# Fv mutants against a Streptomyces peptidoglycan-binding domain protein

The target is a peptidoglycan-binding domain-containing protein from Streptomyces, and the binder is an antibody Fv made of VH and VL. Residues are numbered sequentially along each chain.

Target sequence: MNNLGLSVSQAKKVQRSLPAWGYKGETDGYLGTGSWMALQRYMKAYRGCNGAVDGVVGLNTVKALQRWMKTQFNYKGPIDGIAGPDTRAAFKRYANFI

Starting design: VH: QVQLQESGPGLVKPSETLSLTCTVSGGSISSDNQFWGWIRQPPGKGLEWIGSIFGGELTHYNPSLKSRVTISVDTSKNQFSLKMNSMTAADTAVYYCARLEAEYDEESDYYTNPFFGYWGQGTLVTVSS VL: QSALTQPPSVSGAPGQRVAISCTGSSAYMRGPNDVHWYQQLPRTAPKLLIYGSSRRPSGVPDRFSGSQSGTSASLVITGLQPEDEADYFCQSVEFIRVISVFGTGTKVTVL

Structure prediction before any mutation:
């Protein structure tokens, strides 16, 4: 489980969007392997994630997340694969938007 | 050059199932990292997205049509297909298949939303009693 | 109702400038590169005209240009020519449901 700083309520909003990407779990507010696999499928399709769809929040997943957040949620930090405060803040903006 | 060509019946009776196939040539239909879609246009009206398939198995459908639509891929024939159940006169339209693309811009680190880069010629499907 | 709204028609004389708006919401226009445009000549399939809000594919004349600001996008045709008489559609993807959506369409008439 890795919410990247999202609250349970914010994570539930994220999970409600994930059935389109193969998420079959509950909307429990905890982003586990299934939730991250669905996010990785989205980023593979739309955001240039070339990594495995394995549910692991690793370097390639975080880089893809950062490119996505730069494009749509005003991320201004580096594309470095490190989920620092700016990355987590952008992810919160995404969660609040949806 | 990637080319797409729709095939299937031009006439369908009400309540029956439409089955269309899109044949891809000049390139390979791959089950990984590619989007394939169907769009329709009733005569004299606008374009309506029907659905898309990504990676050969993940489907996304227009919510107004979702209950009656299935899209699938046959990589051995380099084709993808549309089935639409319970056809009515309102479903009379030109049906297009298309390939969706997205572009990454290295200078700006931006990806575009998917756009329909390649279109078939379209095939008219008339639903008539 | 379409989530992307365009004027039903615009017209201009040869050589003039016309602009077509595409108005949506942040569900469809979240980043600066989210809108695409298609030209549909009479009795033909649509053809990609502008992608990523402002980029021209190879073969599209530079008199076609696009832009996006917030939840509004614009296609501009300068030096209008008779062959530009066509229907024009904008398109984007609804983020939450991953739904492709086309604008309501604009007929351009060359006078």
């Amino acid at each position: 489980m890795n919410n990247l700083g999202l609250s349970v309520s914010q994570a539930k909003k994220v999970q409600r969007s994930l059935p389109a990407w193969g998420y079959k779990g509950e909307t429990d507010g905890y982003l586990g392997t299934g939730s991250w696999m669905a996010l990785q499928r989205y980023m593979k399709a739309y955001r240039g994630c070339n990594g495995a769809v394995d549910g692991v929040v690793g370097l390639n997943t975080v880089k893809a997340l950062q490119r996505w957040m730069k494009t749509q949620f005003n991320y201004k930090g580096p594309i470095d694969g490190i989920a620092g405060p700016d990355t987590r803040a952008a992810f919160k903006r995404y969660a609040n938007f949806i | 050059q990637v080319q797409l060509q729709e095939s299937g019946p031009g006439l369908v009776k009400p309540s029956e199932t439409l089955s269309l196939t899109c044949t891809v040539s000049g390139g390979s239909i791959s089950s990984d990292n590619q989007f394939w879609g169907w769009i329709r246009q009733p005569p004299g009206k606008g374009l309506e997205w029907i659905g898309s398939i990504f990676g050969g198995e993940l489907t996304h459908y227009n919510p107004s049509l979702k209950s009656r639509v299935t899209i699938s891929v046959d990589t051995s024939k380099n084709q993808f297909s549309l089935k639409m159940n319970s056809m009515t006169a309102a479903d009379t339209a030109v049906y297009y298949c298309a390939r969706l693309e997205a572009e990454y811009d290295e200078e700006s680190d931006y990806y575009t939303n998917p756009f329909f880069g390649y279109w078939g010629q379209g095939t008219l499907v008339t639903v008539s009693s | 109702q379409s989530a992307l709204t365009q004027p039903p028609s615009v017209s201009g004389a040869p050589g003039q400038r016309v602009a077509i708006s595409c108005t949506g919401s942040s569900a469809y226009m979240r980043g600066p590169n989210d809108v695409h445009w298609y030209q549909q000549l009479p009795r033909t399939a649509p053809k990609l005209l502008i992608y990523g809000s402002s980029r021209r594919p190879s073969g599209v004349p530079d008199r076609f240009s696009g832009s996006q600001s917030g939840t509004s996008a614009s296609l501009v045709i300068t030096g209008l020519q008779p062959e530009d008489e066509a229907d024009y559609f904008c398109q984007s993807v609804e983020f939450i449901r991953v739904i492709s959506v086309f604008g309501t369409g604009t007929k351009v008439t060359v006078l």

Every structure and every verdict on binding here is computed by structure prediction; none of it has been measured.

## VH H60F + VL N33E

The first mutant pairs H60F in CDR-H2 of VH with N33E in CDR-L1 of VL. It ranks about level with the starting design, which remains the reference.

In the starting design, the H60 side chain hydrogen-bonds to the backbone of target A20 and packs against A20 and W21, both in a loop. F60 keeps only the contact with W21. An aromatic ring suits tryptophan but cannot replace the hydrogen bond, so gain and loss may roughly cancel. VL residue 33 has no steady target contact as either N or E. Elsewhere, VH D109 gains packing on target R67, while the backbone hydrogen bond from VH Y111 to R47 disappears.

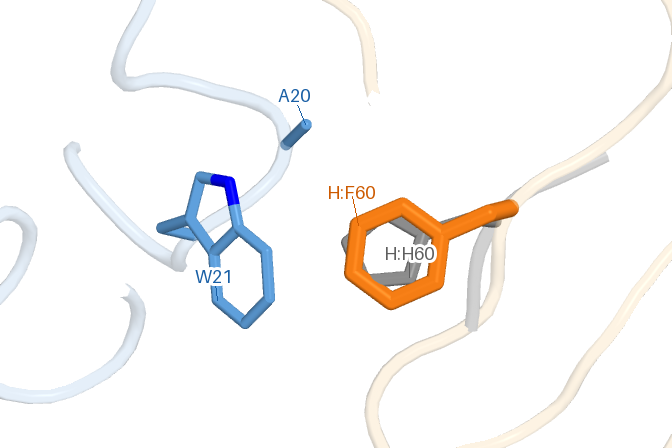
VH H60F beside target A20 and W21, with the old side chain in gray, the new one in orange and target residues in blue. In every panel, a dashed line is a polar contact in that particular model; the text goes by what most predictions agree on, which may be fewer bonds.

## VH F35I + VL F95M

This mutant replaces an aromatic residue in each chain: F35I in CDR-H1 and F95M in CDR-L3. The modelled interface is essentially unchanged in rank, and the starting design is still the one to beat.

VH F35 packs on target W21, A45 and Y46; the smaller I35 reaches only Y46. VL F95 sits against Y42, Y94 and I98, whereas M95 touches Y42 and Y46. Both replacements are still hydrophobic, which probably helps the greasy surface tolerate them despite the narrower set of contacts.

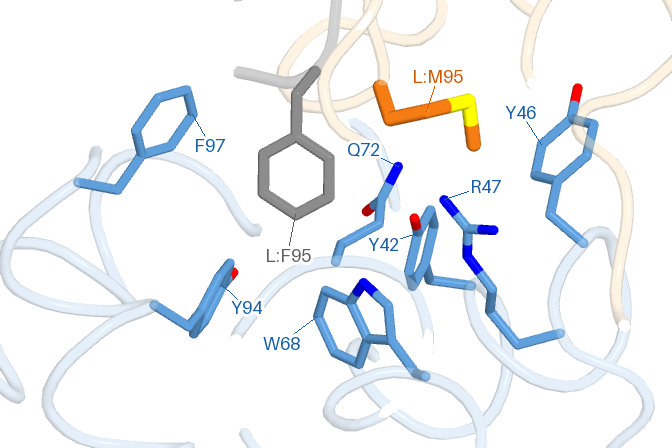
VL F95M near target Y42, Y46 and Y94.

## VH L58I + VH S108D

Two VH mutations come together here, L58I in CDR-H2 and S108D in CDR-H3. The mutant ranks better than the starting design and becomes the best design so far, so both mutations are carried forward.

L58 packs on target W21 alone, while I58 packs on W21 and also on the helix residue R41. S108 lies at the edge of K70's reach, and D108 makes no steady contact. The wider footprint of I58 is a plausible contributor, but this pair cannot show which mutation matters. The rest of CDR-H3 shifts too: Y104 now packs on R47, and its side chain hydrogen-bonds to the backbone of R67. In exchange, Y110 loses T71, and Y111 loses Y46 and its backbone hydrogen bond to R47.

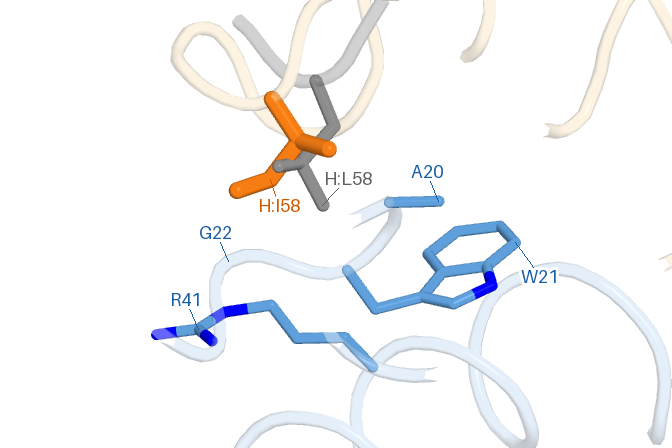
VH L58I near target W21 and R41.

## VL N33D

N33D changes a single CDR-L1 residue in VL. It is predicted to destabilize the complex strongly, and the best design so far keeps N33.

Neither N33 nor D33 has a steady target contact, so the cause is not visible at the position itself. Around it, VH Y104 loses R47 and R67, and VH E106 no longer packs on R67. Other contacts appear: VH D109 forms a salt bridge with R67, Y110 packs on T71 and Y111 on G48. The contacts do not explain so large a drop. Negative charge alone is an unsafe explanation, since N33E, tested alongside H60F, left the rank about level.

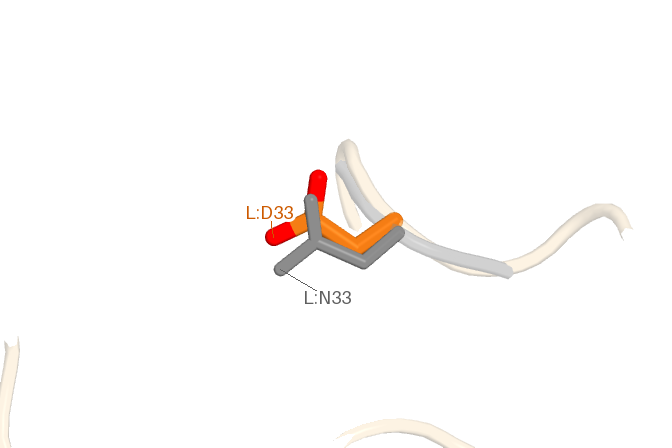
VL N33D, with the old binder laid onto the new pose; no target residue is close enough to be drawn.

## VH E57Y

E57Y swaps an acid for an aromatic residue in CDR-H2 of VH. The mutant is neither a clearly better nor a clearly poorer predicted binder, and E57 stays.

E57 is only marginally in touch with target R41. Y57 does more there, packing on R41 and hydrogen-bonding to it. Yet tyrosine gives up the negative charge that could pair with arginine, which may be why the extra contact brings no net gain. Nearby, VH Y104 trades its hydrogen bond to the R67 backbone for one to the R67 side chain, and D109 gains packing on K70.

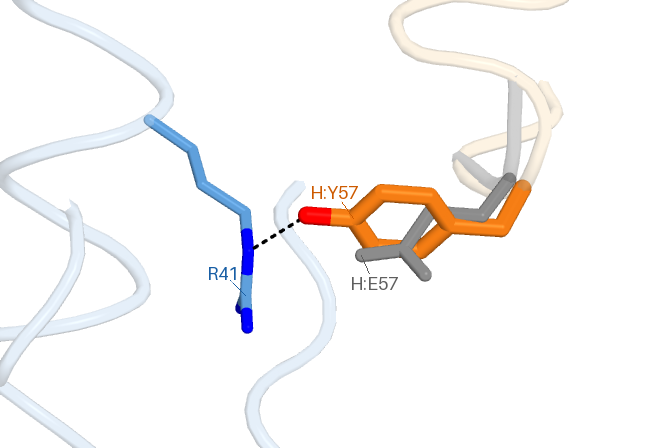
VH E57Y next to target R41.

## VH N113P

N113P places a proline late in CDR-H3 of VH. The modelled interface deteriorates, so N113 is retained.

Direct contact is slight in both cases: N113 grazes target Y46, and P113 grazes Y46 and R47. The larger changes are elsewhere in the loop, where Y104 loses both R47 and the R67 backbone, and D109 no longer packs on T71. Y111 gains R67, and VL R30 picks up Q72. Proline also lacks the polar side chain of asparagine, which may matter beside a charged residue such as R47, though the contacts here do not prove it.

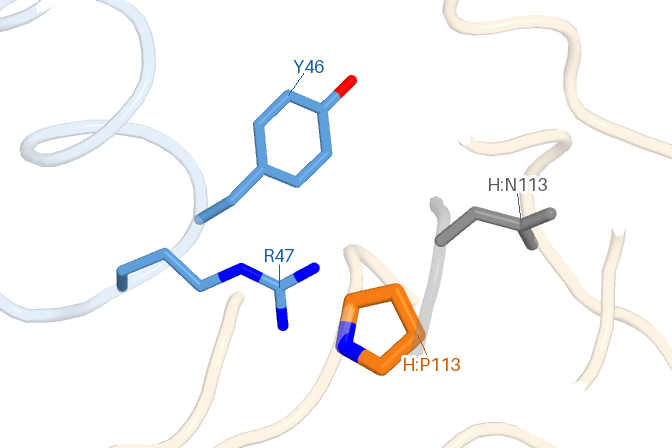
VH N113P near target Y46 and R47.

## VH G55L + VH I58V

Both mutations sit in CDR-H2 of VH: G55L adds a bulky side chain and I58V trims one. This mutant ranks far worse than the best design so far and is dropped.

G55 makes no steady contact, while L55 packs on target R41. V58 still packs on W21 but no longer reaches R41, so the two mutations effectively hand that arginine from one residue to the other. Leucine offers R41 no charge or hydrogen bond, and valine is smaller than isoleucine; either could contribute, but the pair leaves them unseparated. In CDR-H3, Y104 and E106 also lose their packing on R47 and R67, respectively.

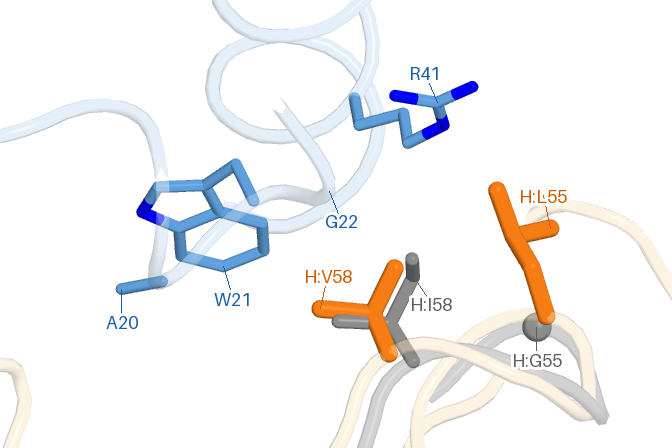
VH G55L and I58V near target W21 and R41.

## VH I58T + VH N113L

Here I58T in CDR-H2 is combined with N113L in CDR-H3, both in VH. The prediction is much poorer than for the best design so far, which is kept.

The model does not settle on a trustworthy arrangement of the complex, so there are no new contacts to interpret. Before the change, I58 packs on target W21 and R41, and N113 lies near Y46. Threonine is more polar than isoleucine, a reasonable mismatch for the face of W21, but N113L may be just as responsible.

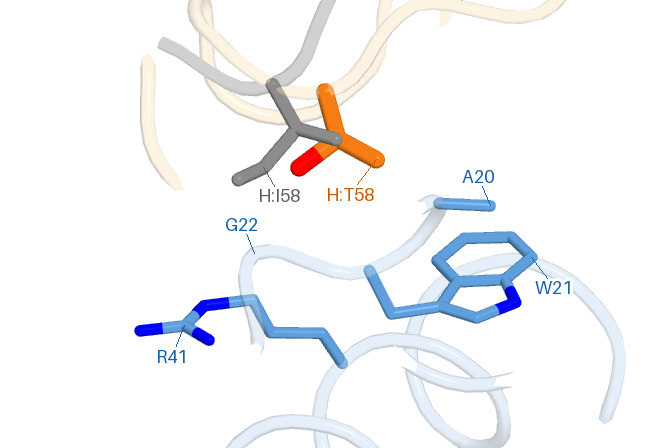
VH I58T, with target W21 and R41 among the residues drawn.

## VH Y104E + VH E106Q

Two CDR-H3 residues of VH change, Y104E and E106Q. The mutant is a poorer predicted binder, and neither mutation is adopted.

Y104 packs on target R47 and T71, and its side chain hydrogen-bonds to the backbone of R67. E104 loses all of this and instead hydrogen-bonds to the backbone of G48. E106 both packs on R67 and forms a salt bridge with it; Q106 keeps the packing only. Losing a negative charge opposite arginine is a likely cost, although the loss of the tyrosine ring is mixed in with it.

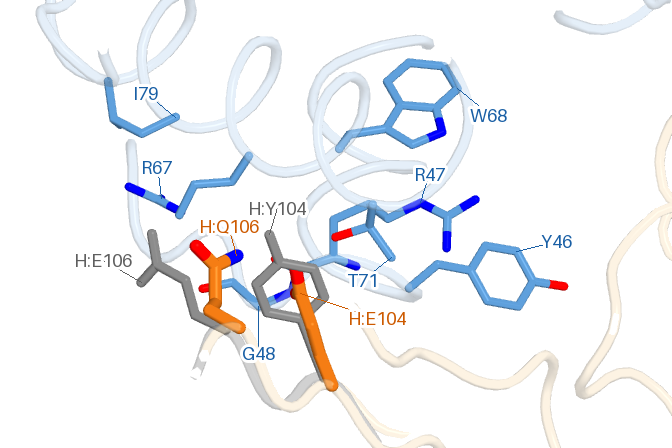
VH Y104E and E106Q near target R47, G48, R67 and T71.

## VH D32Y + VL F95T

This mutant combines D32Y in CDR-H1 of VH with F95T in CDR-L3 of VL. It ranks worse, leaving the best design so far in place.

D32 forms a salt bridge with target K44; Y32 still packs on that lysine but cannot offer a full negative charge. F95 packs on Y42, Y94 and I98, while the small, polar T95 touches only Y46. Each change plausibly weakens the modelled interface, and their shares cannot be told apart.

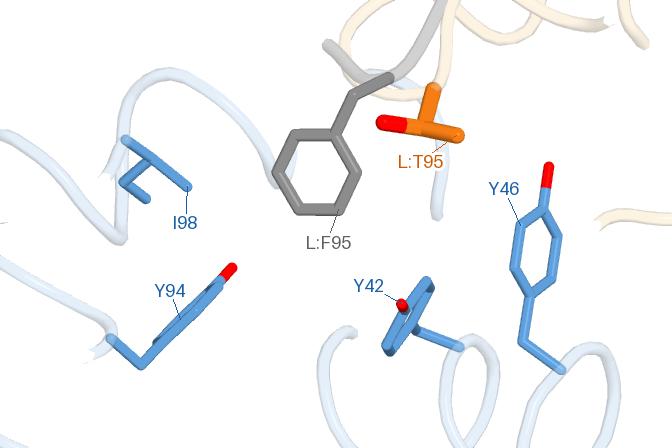
VL F95T near target Y42, Y46, Y94 and I98.

## VL R97E

R97E reverses a charge in CDR-L3 of VL. The mutant is predicted to destabilize the complex, so R97 remains.

Both R97 and E97 lie only at the fringe of target A20. The one listed loss is distant: VH E106 no longer packs on R67. These contacts do not account for the result, and it shows that adding negative charge is not automatically useful, even against a target rich in lysine and arginine.

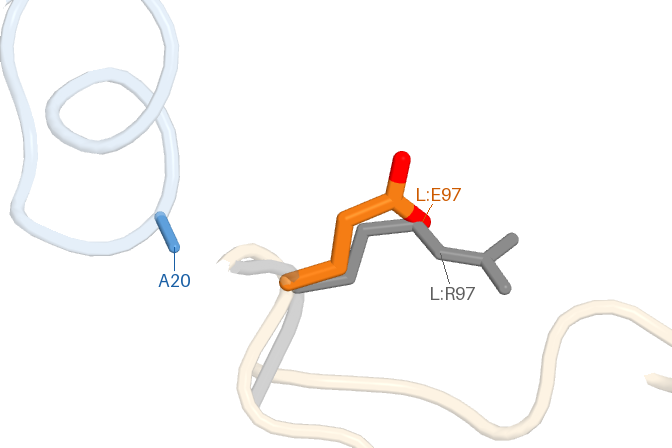
VL R97E near target A20.

## VL P32F

P32F puts an aromatic side chain into CDR-L1 of VL. The modelled interface improves by a large margin, and this mutant takes over as the best design so far.

P32 has no steady target contact. F32 packs on Q72, F73, F97 and I98, and its backbone hydrogen-bonds to Q72. A large aromatic ring suits this mostly hydrophobic patch, which is the likely reason for the gain. Since the mutation is made alone, the improvement belongs to it. In VH, Y110 regains T71, Y111 packs on G48 and N113 packs on Y46. Meanwhile F35 loses Y46, and Y104 loses R47 and the R67 backbone, so those contacts are evidently not essential to a high rank.

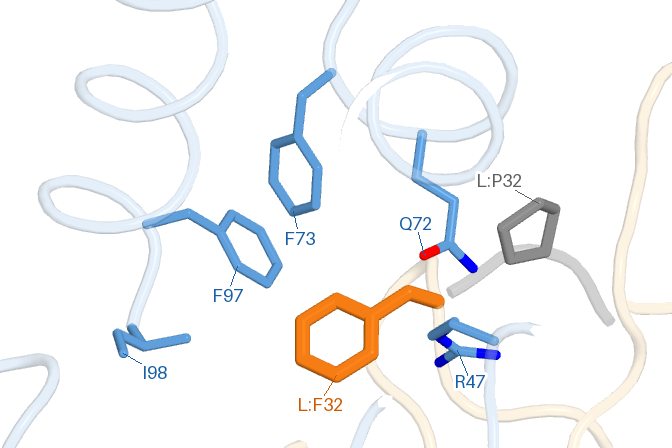
VL P32F near target Q72, F73, F97 and I98, with the old binder laid onto the new pose.

## VH I58L

I58L restores the original leucine in CDR-H2 of VH, now alongside D108 and VL F32. It ranks worse than the best design so far, which keeps I58.

L58 still packs on target W21 but loses R41. The two side chains are equally hydrophobic and similar in size, so their different shapes, and the lost reach to R41, are the likeliest reason. Two gains do not compensate: VH F35 packs on Y46 again, and the side chain of VL R30 hydrogen-bonds to the backbone of F97.

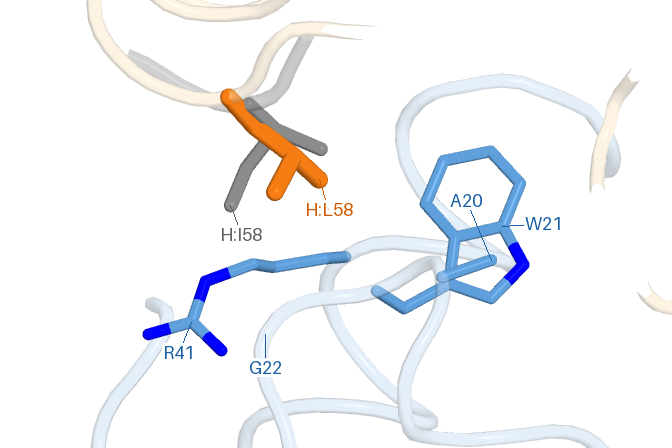
VH I58L near target W21 and R41.

## VH A102S

A102S adds a hydroxyl group in CDR-H3 of VH. The predicted rank holds about steady, and A102 stays.

Residue 102 only brushes target A45 before and after. Alanine offers the new hydroxyl no polar side chain to pair with, which fits the flat result. VH F54 loses its packing on R41, with little apparent effect on the rank.

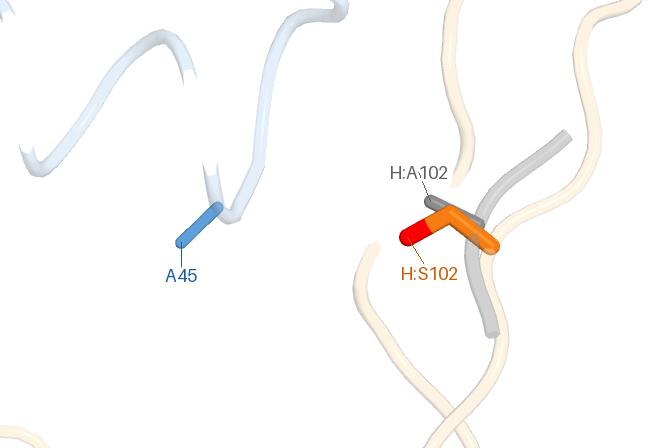
VH A102S near target A45.

## VH D109V + VL F32E

The last mutant joins D109V in CDR-H3 of VH with F32E in CDR-L1 of VL. It is a poorer predicted binder than the best design so far, and both mutations are rejected.

D109 forms a salt bridge with target K70; V109 packs on K70 and T71 but carries no charge. F32 loses its broad contact with Q72, F73, F97 and I98, and E32 merely skims R47 and Q72. A charged side chain is a poor match for the hydrophobic patch, and valine cannot pair with lysine. Both losses may count, but the test does not divide the blame.

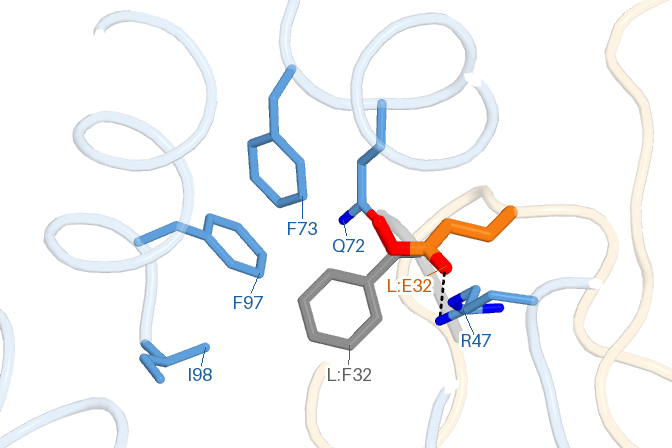
VL F32E near target Q72, F73, F97 and I98.

## The final design

The best design overall is the VL P32F mutant, which also carries VH L58I and S108D. It is predicted to bind far better than the starting design.

Final design: VH: QVQLQESGPGLVKPSETLSLTCTVSGGSISSDNQFWGWIRQPPGKGLEWIGSIFGGEITHYNPSLKSRVTISVDTSKNQFSLKMNSMTAADTAVYYCARLEAEYDEEDDYYTNPFFGYWGQGTLVTVSS VL: QSALTQPPSVSGAPGQRVAISCTGSSAYMRGFNDVHWYQQLPRTAPKLLIYGSSRRPSGVPDRFSGSQSGTSASLVITGLQPEDEADYFCQSVEFIRVISVFGTGTKVTVL

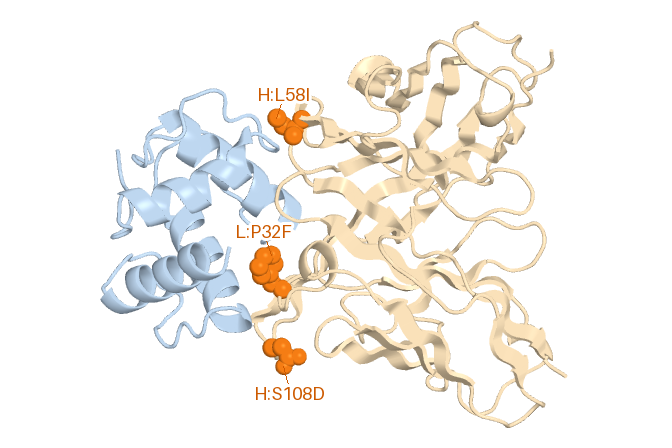
The whole final complex, with the target in pale blue, the binder in pale orange and the side chains that differ from the start as orange spheres.

## What this target wants from a binder

The predictions favor a large aromatic side chain at VL 32, set against target Q72, F73, F97 and I98. This is the clearest lesson, because P32F is tested alone. Proline makes no steady contact there, and glutamate does poorly, though only in company with D109V.

At VH 58, they favor isoleucine, which spans W21 and R41. Leucine alone is worse; valine and threonine also appear in poor mutants, but each with a partner. VL 95 seems to want a sizeable hydrophobic residue near Y42: phenylalanine and methionine are tolerated, while threonine appears in a weaker pair.

Acids at VH 32, 106 and 109 face K44, R67 and K70, and are worth keeping, although every test of them includes a second mutation. Charge needs the right place, however: VL N33D and R97E both rank worse without a contact that explains why. VH N113 is also best left alone, since proline ranks worse there by itself.

Some positions look more forgiving. VH E57Y and A102S hardly move the rank, and neither do H60F and F35I within their pairs. Overall, the predictions favor filling the hydrophobic patches, pairing acids with the basic residues, and avoiding small, polar or charged replacements where the binder meets W21 or the F73 and F97 patch.